# Side-chain edits at the interface of an antibody Fv with NrdH

Binding this site on the glutaredoxin-like protein NrdH from Eubacteriales poses a mixed chemical problem. Exposed hydrophobic side chains lie beside basic residues and loop backbone, so a binder has to cover nonpolar surface while leaving charges and hydrogen-bonding groups with suitable partners.

Target sequence: MEKVIVYTSNSCTYCTAVKNYLKQNDVEFEERNVSKPEYRKELINLGFMSVPVLKIGDEVIKGFDINAINNSLGL

Starting antibody Fv: VH: EVQLQQSGAELVKPGSSVKISCKTSGDTFTDYFMNWVKQSHGKSLEWIGNIDPEDGETRYNQKFKGKATLTVDKSSSTAYIQLNSLTSEDSAVYYCARMPLIDAPNSTQAMDYWGQGTTLTVSS VL: DIVMTQSPASLSASVGDTVTITCRASEFIQFRLTWYQQKQGGSPQLLVYAASNLGDAVPSRFSGSGSGTQFSLKINRLQPEDFGTYYCQHTFELPLAFGGGTKLEIK

Backbone model:
Amino acid sequence: MEKVIVYTSNSCTYCTAVKNYLKQNDVEFEERNVSKPEYRKELINLGFMSVPVLKIGDEVIKGFDINAINNSLGL
Amino acid sequence: EVQLQQSGAELVKPGSSVKISCKTSGDTFTDYFMNWVKQSHGKSLEWIGNIDPEDGETRYNQKFKGKATLTVDKSSSTAYIQLNSLTSEDSAVYYCARMPLIDAPNSTQAMDYWGQGTTLTVSS
Amino acid sequence: DIVMTQSPASLSASVGDTVTITCRASEFIQFRLTWYQQKQGGSPQLLVYAASNLGDAVPSRFSGSGSGTQFSLKINRLQPEDFGTYYCQHTFELPLAFGGGTKLEIK
């Protein structure tokens, strides 16, 4: 299974929804909360001003896009 | 009271450069991205780019790469835009507008305060 | 790049009317849609953020709605001070982009 990174923030309903979806499907992931400046820079360098964003291997998925997540993970 | 105060109107010749300033008062300069926006003909708004005032990292709309250079001076809480190789198509009102960092508590993720605008006229 | 399509380009209405302005994003932007008001001679001012939250001191006769790609701004009981131009903007990804604006003229 590809490495899964989820960029989040503290007050993010869709971030919680993404994390719950991954947990329900037994997908391990690393959470990178953008309250830390280094993770904020990573997010912006990927081209985003919003969370959630997932990085699955080399693929970047913006927002809680279930179809894109399923396709990337083979769910 | 938060204020973004821009430098005054500019009348310049084609081919020259101009530098517009935007000074922040009433809040912490480094807690906000500074965005620059072009308004042509009193209607369309175009995002030029932004700058993180903490480390000076910039992001540009590809349309404005090479045209615009964004900088900051943290010690004076001032952001700058330099516009190069000016033509009549660069005549517009230029705004600075701040946007909260993504992780700020209760972040609007919107341009919550704008400068008064700087009119640039490029004449032949 | 995400394109914001705003309609109508202009409208005229009377004091007391209810008007609705729409904004469509070419791609999914979740709820990252902002409305600005620009009165003649002034700068844009924050009106609605995150699709539906009113900015500071914004009257409750303004309301925003929508998510995904389709968004609306509604103004109830239109007042003379509501005259001006309204812009939508997404802040989901770079580059940021504005709609073309809607000029609201009072009859």
């Amino acid at each position: 299974m590809e490495k899964v990174i989820v960029y989040t923030s503290n007050s993010c309903t869709y971030c919680t929804a993404v994390k719950n979806y991954l947990k329900q499907n037994d997908v391990e992931f690393e959470e990178r909360n953008v309250s830390k400046p280094e993770y904020r820079k990573e997010l912006i360098n990927l081209g985003f001003m919003s969370v959630p964003v997932l990085k699955i291997g080399d693929e970047v998925i913006k927002g809680f896009d279930i179809n894109a997540i399923n396709n990337s993970l083979g769910l | 009271e938060v204020q973004l105060q821009q430098s005054g109107a500019e009348l310049v010749k084609p081919g020259s450069s101009v530098k517009i300033s935007c000074k922040t008062s009433g809040d912490t300069f480094t807690d906000y991205f500074m965005n620059w926006v072009k308004q042509s003909h009193g209607k369309s708004l175009e995002w030029i780019g932004n700058i993180d005032p903490e480390d000076g990292e910039t992001r540009y709309n590809q349309k404005f790469k090479g045209k615009a250079t964004l900088t900051v001076d943290k010690s004076s809480s001032t952001a700058y835009i330099q516009l190069n190789s000016l033509t009549s198509e660069d005549s517009a009102v230029y705004y600075c507008a701040r946007m909260p960092l993504i992780d700020a508590p209760n972040s609007t993720q919107a341009m919550d305060y704008w400068g008064q605008g700087t009119t640039l006229t490029v004449s032949s | 790049d995400i394109v914001m399509t705003q309609s109508p380009a202009s409208l005229s209405a009377s004091v007391g009317d209810t008007v609705t302005i729409t904004c469509r994003a070419s791609e999914f932007i979740q709820f990252r849609l902002t409305w600005y008001q620009q009165k003649q001679g002034g700068s844009p001012q924050l009106l609605v953020y995150a699709a539906s939250n009113l900015g500071d001191a914004v009257p409750s006769r303004f309301s925003g709605s929508g998510s995904g790609t389709q968004f609306s701004l509604k103004i109830n009981r239109l007042q003379p001070e509501d005259f001006g131009t309204y812009y939508c903007q997404h802040t989901f990804e770079l580059p940021l982009a504005f709609g073309g604006g809607t000029k609201l003229e009072i009859k």

All structures were computed, and the effect of each edit was inferred from those predictions rather than measured. HC and LC mark the binder's heavy and light chains, and residues without either prefix belong to the target. Numbering is sequential along each chain. Each variant was made from the baseline, the best design up to that point.

In the starting model, the heavy chain met V34, S35, M49 and the helix bearing R40, K41, I44 and N45. The light chain lay along the loop from G47 to V51 and reached Y14 and K62.

## 1. HC D103Y

HC D103Y probably lowered predicted affinity and was not kept. The original CDR-H3 aspartate rested against V34 and S35 and formed a salt bridge with R40. Tyrosine is bulkier and cannot supply that negative charge, a plausible drawback, but the variant's pose was too uncertain to show new contacts.

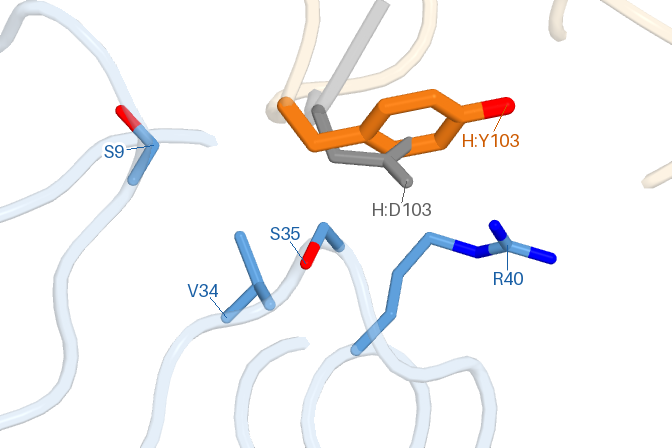
HC D103Y near target S9, V34, S35 and R40, with the old side chain in gray, the new one in orange and target residues in blue. The close-ups each come from a single predicted structure, whose polar contacts are dashed; the text counts only contacts that most of the models share.

## 2. HC F33L + HC D103P

The combination HC F33L + HC D103P underperformed in silico and was dropped. In CDR-H1, HC F33 had covered I44 and M49. Leucine offers less surface to this patch, while proline removes the charge facing R40 and restricts the CDR-H3 backbone. No reliable pose emerged, and either edit could have been responsible.

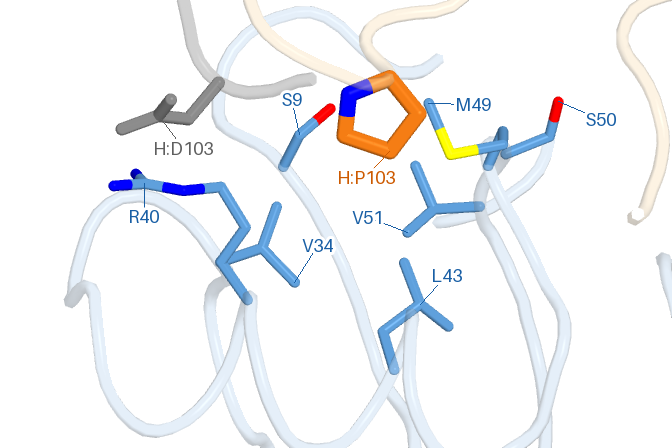
HC D103P laid onto the baseline pose, with target residues including V34, R40 and M49.

## 3. LC L94I

LC L94I left predicted affinity about the same, and the baseline stood. Like leucine, isoleucine at this CDR-L3 position touched G47 and M49 and made a backbone-to-backbone hydrogen bond with G47. The two isomers appeared to do similar work, although the hydrogen bond from the LC F92 backbone to S50 was lost.

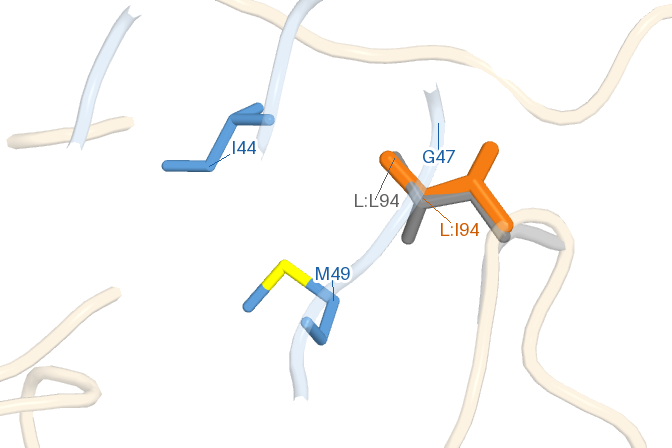
LC L94I beside target I44, G47 and M49.

## 4. LC E93F

The LC E93F variant performed on a par with the baseline in silico and was not adopted. The CDR-L3 glutamate had leaned on F48 and formed a salt bridge with K62, whereas phenylalanine lay against G47, F48 and K62. Elsewhere, HC D52 gained a salt bridge with R40 and HC I102 reached L43. The added contacts may have offset the lost charge pair.

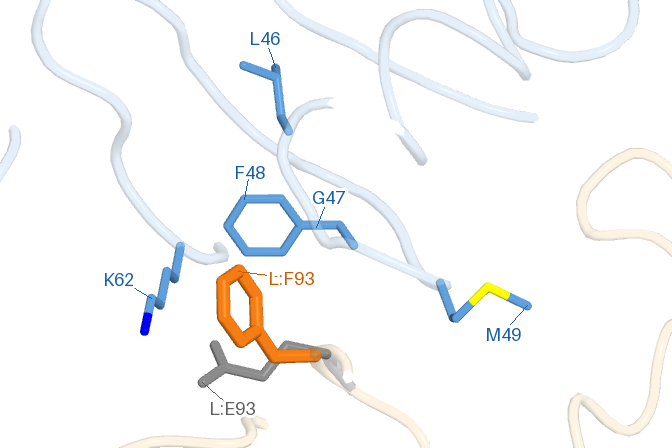
LC E93F with target residues including G47, F48 and K62.

## 5. HC I102V

HC I102V was predicted to make little difference to binding, so isoleucine stayed. This CDR-H3 residue had spanned V34, I44 and M49. Valine, one carbon smaller, kept V34 and M49 but no longer reached I44, suggesting that this particular contact was dispensable.

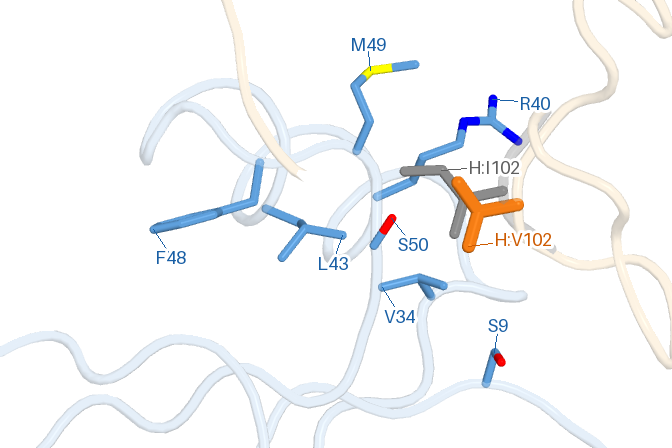
HC I102V among target residues including V34, L43 and M49.

## 6. HC D103E + LC F92H

Predicted affinity fell with HC D103E + LC F92H, and neither edit was kept. HC D103 had paired with R40, while LC F92 in CDR-L3 had touched S50 and K62 and hydrogen-bonded through its backbone to M49 and S50. Glutamate preserves the charge but lengthens its reach, and histidine is smaller and more polar than phenylalanine. The variant could not be placed with confidence, leaving the cause unresolved.

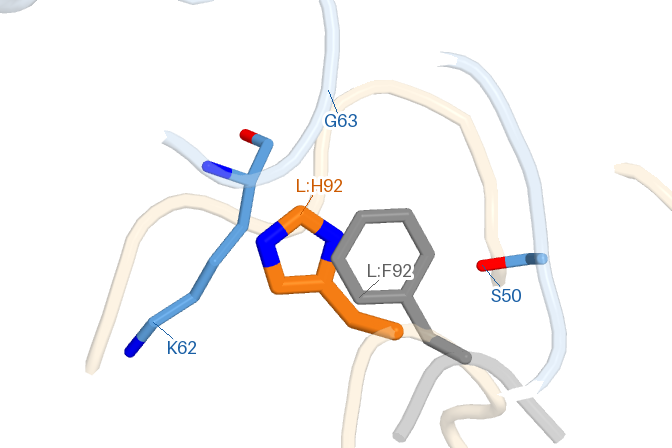
LC F92H near target S50, K62 and G63.

## 7. LC R32Y

LC R32Y was predicted to boost binding and entered the baseline. Both arginine and tyrosine at this CDR-L1 position lay against S50 and hydrogen-bonded to the V51 backbone, so local contacts did not explain the gain. A salt bridge appeared between HC D52 and R40, but it had also formed in variant 4 without net benefit. Removing a positive charge from a binder facing a basic surface may have helped.

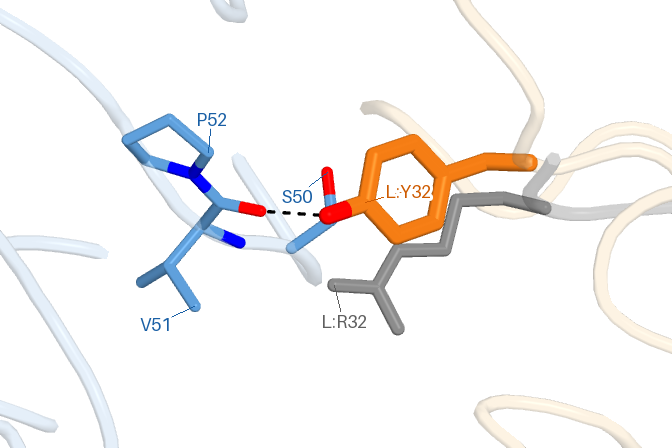
LC R32Y beside target S50, V51 and P52.

## 8. HC P105D

With HC P105D, predicted affinity was essentially unchanged, and proline was retained. Neither residue at this CDR-H3 position made a lasting contact with the target, although nearby HC D103 lost its contact with V34. An added acid with no partner apparently offered little.

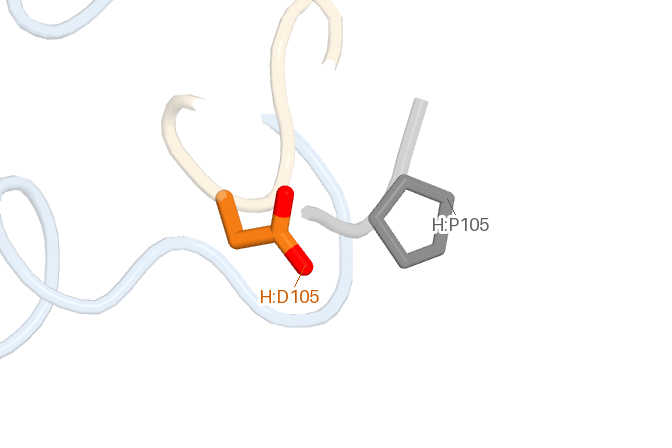
HC P105D with the old binder laid onto the new pose and no target residue close enough to draw.

## 9. LC F31L + LC Y32L

The variant carrying LC F31L + LC Y32L was predicted to bind more weakly and was discarded. In CDR-L1, LC L31 failed to hold the contact that phenylalanine had made with Y14. LC L32 still touched S50, but its nonpolar side chain could not hydrogen-bond to V51. Either loss might have mattered, as the edits were not tested separately.

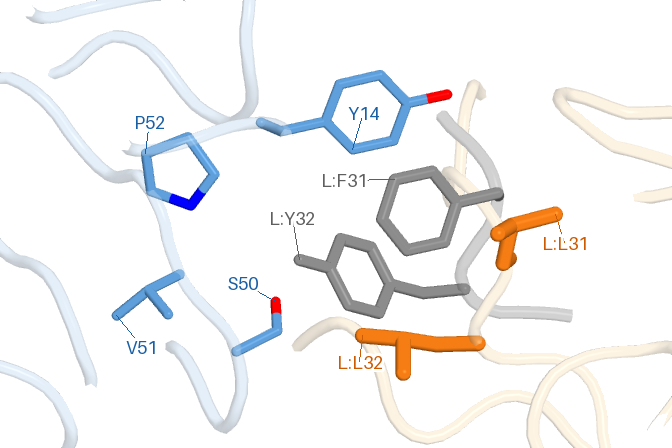
LC F31L + LC Y32L with target Y14, S50, V51 and P52.

## 10. LC F92S

LC F92S roughly matched the baseline in silico and was not carried forward. Phenylalanine had rested on K62, with backbone hydrogen bonds to M49 and S50, whereas serine only grazed these residues and F48. The LC F28 backbone gained a hydrogen bond to K62, and HC L101 lost contact with R40. The new bond may have compensated in part for the smaller side chain.

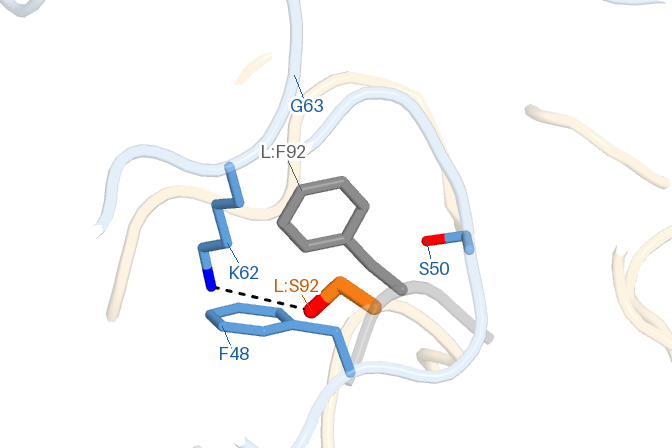
LC F92S near target F48, S50, K62 and G63.

## 11. LC T91Q

Predicted affinity held about level after LC T91Q, leaving the baseline in place. The CDR-L3 threonine had only brushed M49 and S50, and glutamine brushed S50 alone. The pose shifted, however, so that LC Q30 hydrogen-bonded to the K62 backbone and LC Y32 met K62. These gains seemingly balanced the lost salt bridge from LC E27 to K62 and the lost contacts of HC I102 with I44 and LC Q30 with Y14.

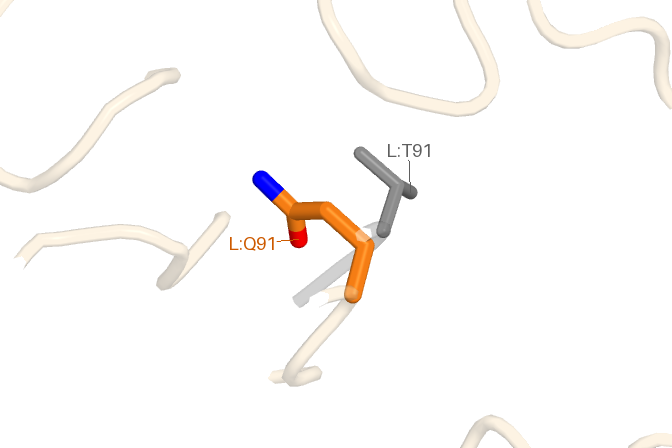
LC T91Q, with no target residue near enough to be shown.

## 12. HC F33L

On its own, HC F33L was predicted to diminish binding and was rejected. Phenylalanine had covered both I44 and M49, but leucine reached only M49, and HC I102 also lost I44. Because the latter loss had been tolerated in variant 5, the broad aromatic ring was probably the more important cover for I44. This edit may therefore have contributed to the outcome of variant 2.

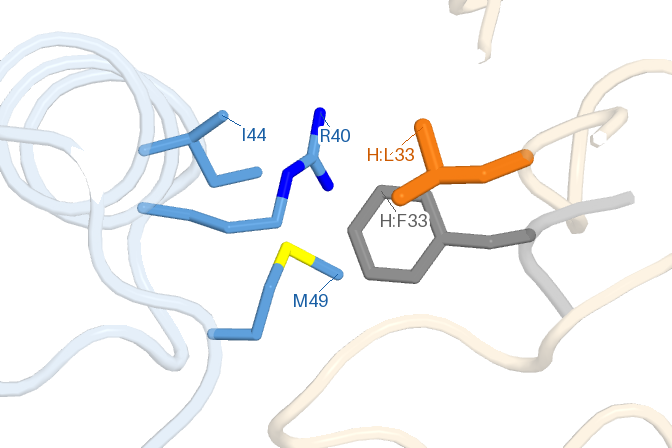
HC F33L facing target R40, I44 and M49.

## 13. LC L94H

LC L94H underperformed the baseline in silico, so leucine remained. Histidine preserved the backbone hydrogen bond with G47 and the contact with M49, but no longer nestled against G47, and HC I102 lost I44. Together with the tolerance of isoleucine, this suggested that an aliphatic side chain suited the spot better than a polar ring.

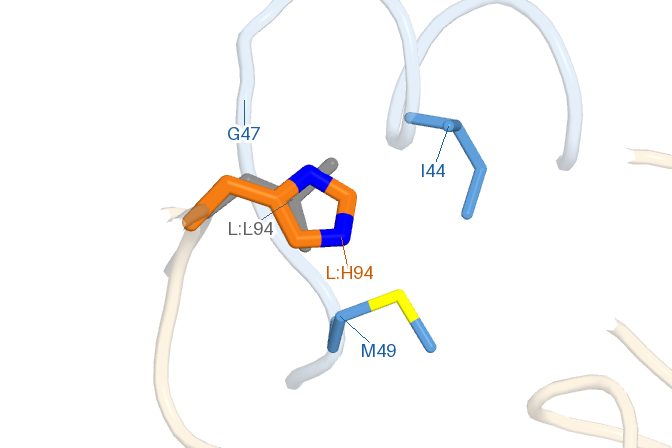
LC L94H beside target I44, G47 and M49.

## 14. LC Y32G

Predicted affinity rose with LC Y32G, which gave the new baseline. Glycine gave up tyrosine's contact with S50 and hydrogen bond to V51, and made no persistent contact itself. LC F92 lost its backbone hydrogen bond to S50 but reached V53, and the LC F28 backbone bonded to K62.

Removing the side chain may have let the neighbouring loops settle more favorably against the target. The V51 hydrogen bond was evidently not essential, so its loss alone was an unconvincing explanation for variant 9.

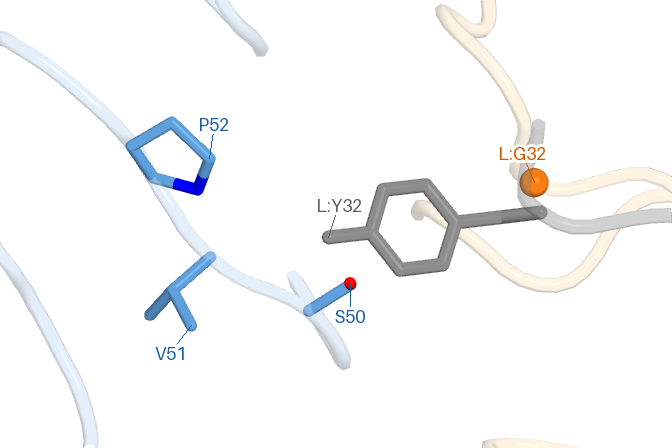
LC Y32G next to target S50, V51 and P52.

## 15. HC D52E + LC F31T

With HC D52E + LC F31T, the Fv was predicted to bind more tightly, and both edits were kept. In CDR-H2, aspartate had paired only with R40, whereas the longer glutamate formed salt bridges with both R40 and K41. LC T31 maintained the contact with Y14 despite lacking a ring. The added charge pair was a plausible source of the gain, but neither edit was isolated.

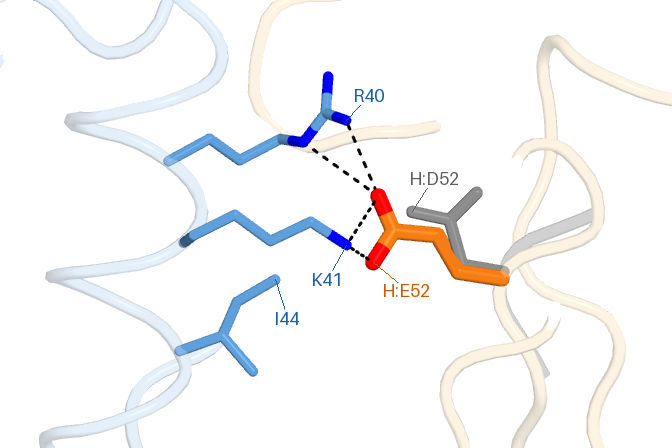
HC D52E facing target R40, K41 and I44.

## The final design and what the target favors

Variant 15 was the best design overall and far outperformed the start in silico, with a confidently modelled interface. Its net edits were HC D52E + LC F31T + LC R32G.

Final Fv: VH: EVQLQQSGAELVKPGSSVKISCKTSGDTFTDYFMNWVKQSHGKSLEWIGNIEPEDGETRYNQKFKGKATLTVDKSSSTAYIQLNSLTSEDSAVYYCARMPLIDAPNSTQAMDYWGQGTTLTVSS VL: DIVMTQSPASLSASVGDTVTITCRASEFIQTGLTWYQQKQGGSPQLLVYAASNLGDAVPSRFSGSGSGTQFSLKINRLQPEDFGTYYCQHTFELPLAFGGGTKLEIK

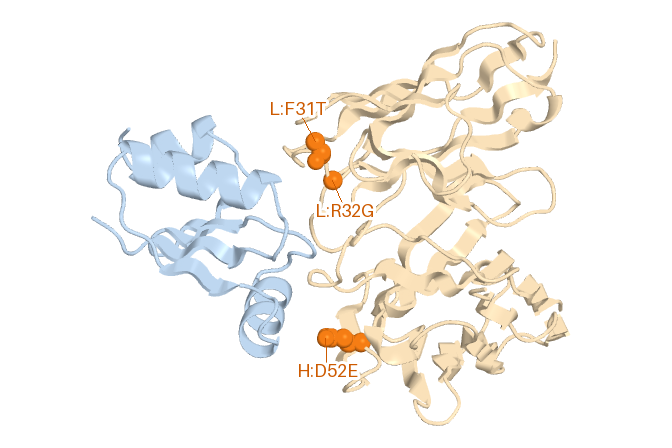
The final complex, with the target in pale blue, the binder in pale orange and side chains that differ from the start as orange spheres.

The predictions favored hydrophobic cover over I44 and M49, supplied by an aromatic ring at HC 33 and aliphatic side chains at HC 102 and LC 94. Beside this patch, they favored acids facing the basic helix: HC E52 and HC D103 paired with R40, and HC E52, HC D55 and HC E57 with K41.

On the light chain, the backbones of LC F92 and LC L94 bonded to M49 and G47, while LC E27 and LC E93 paired with K62. The single edits tried at LC 91 to 93 were tolerated. Glycine was preferred at LC 32, and in the final model LC F28 and LC Q30 lay along the loop from G63 to D65, with LC Q30 and LC T31 against Y14.

The predictions argued against leucine at HC 33, histidine at LC 94 and paired leucines at LC 31 and 32. They also favored keeping aspartate at HC 103, though less firmly, because its only isolated edit gave an uncertain result and the others came in pairs.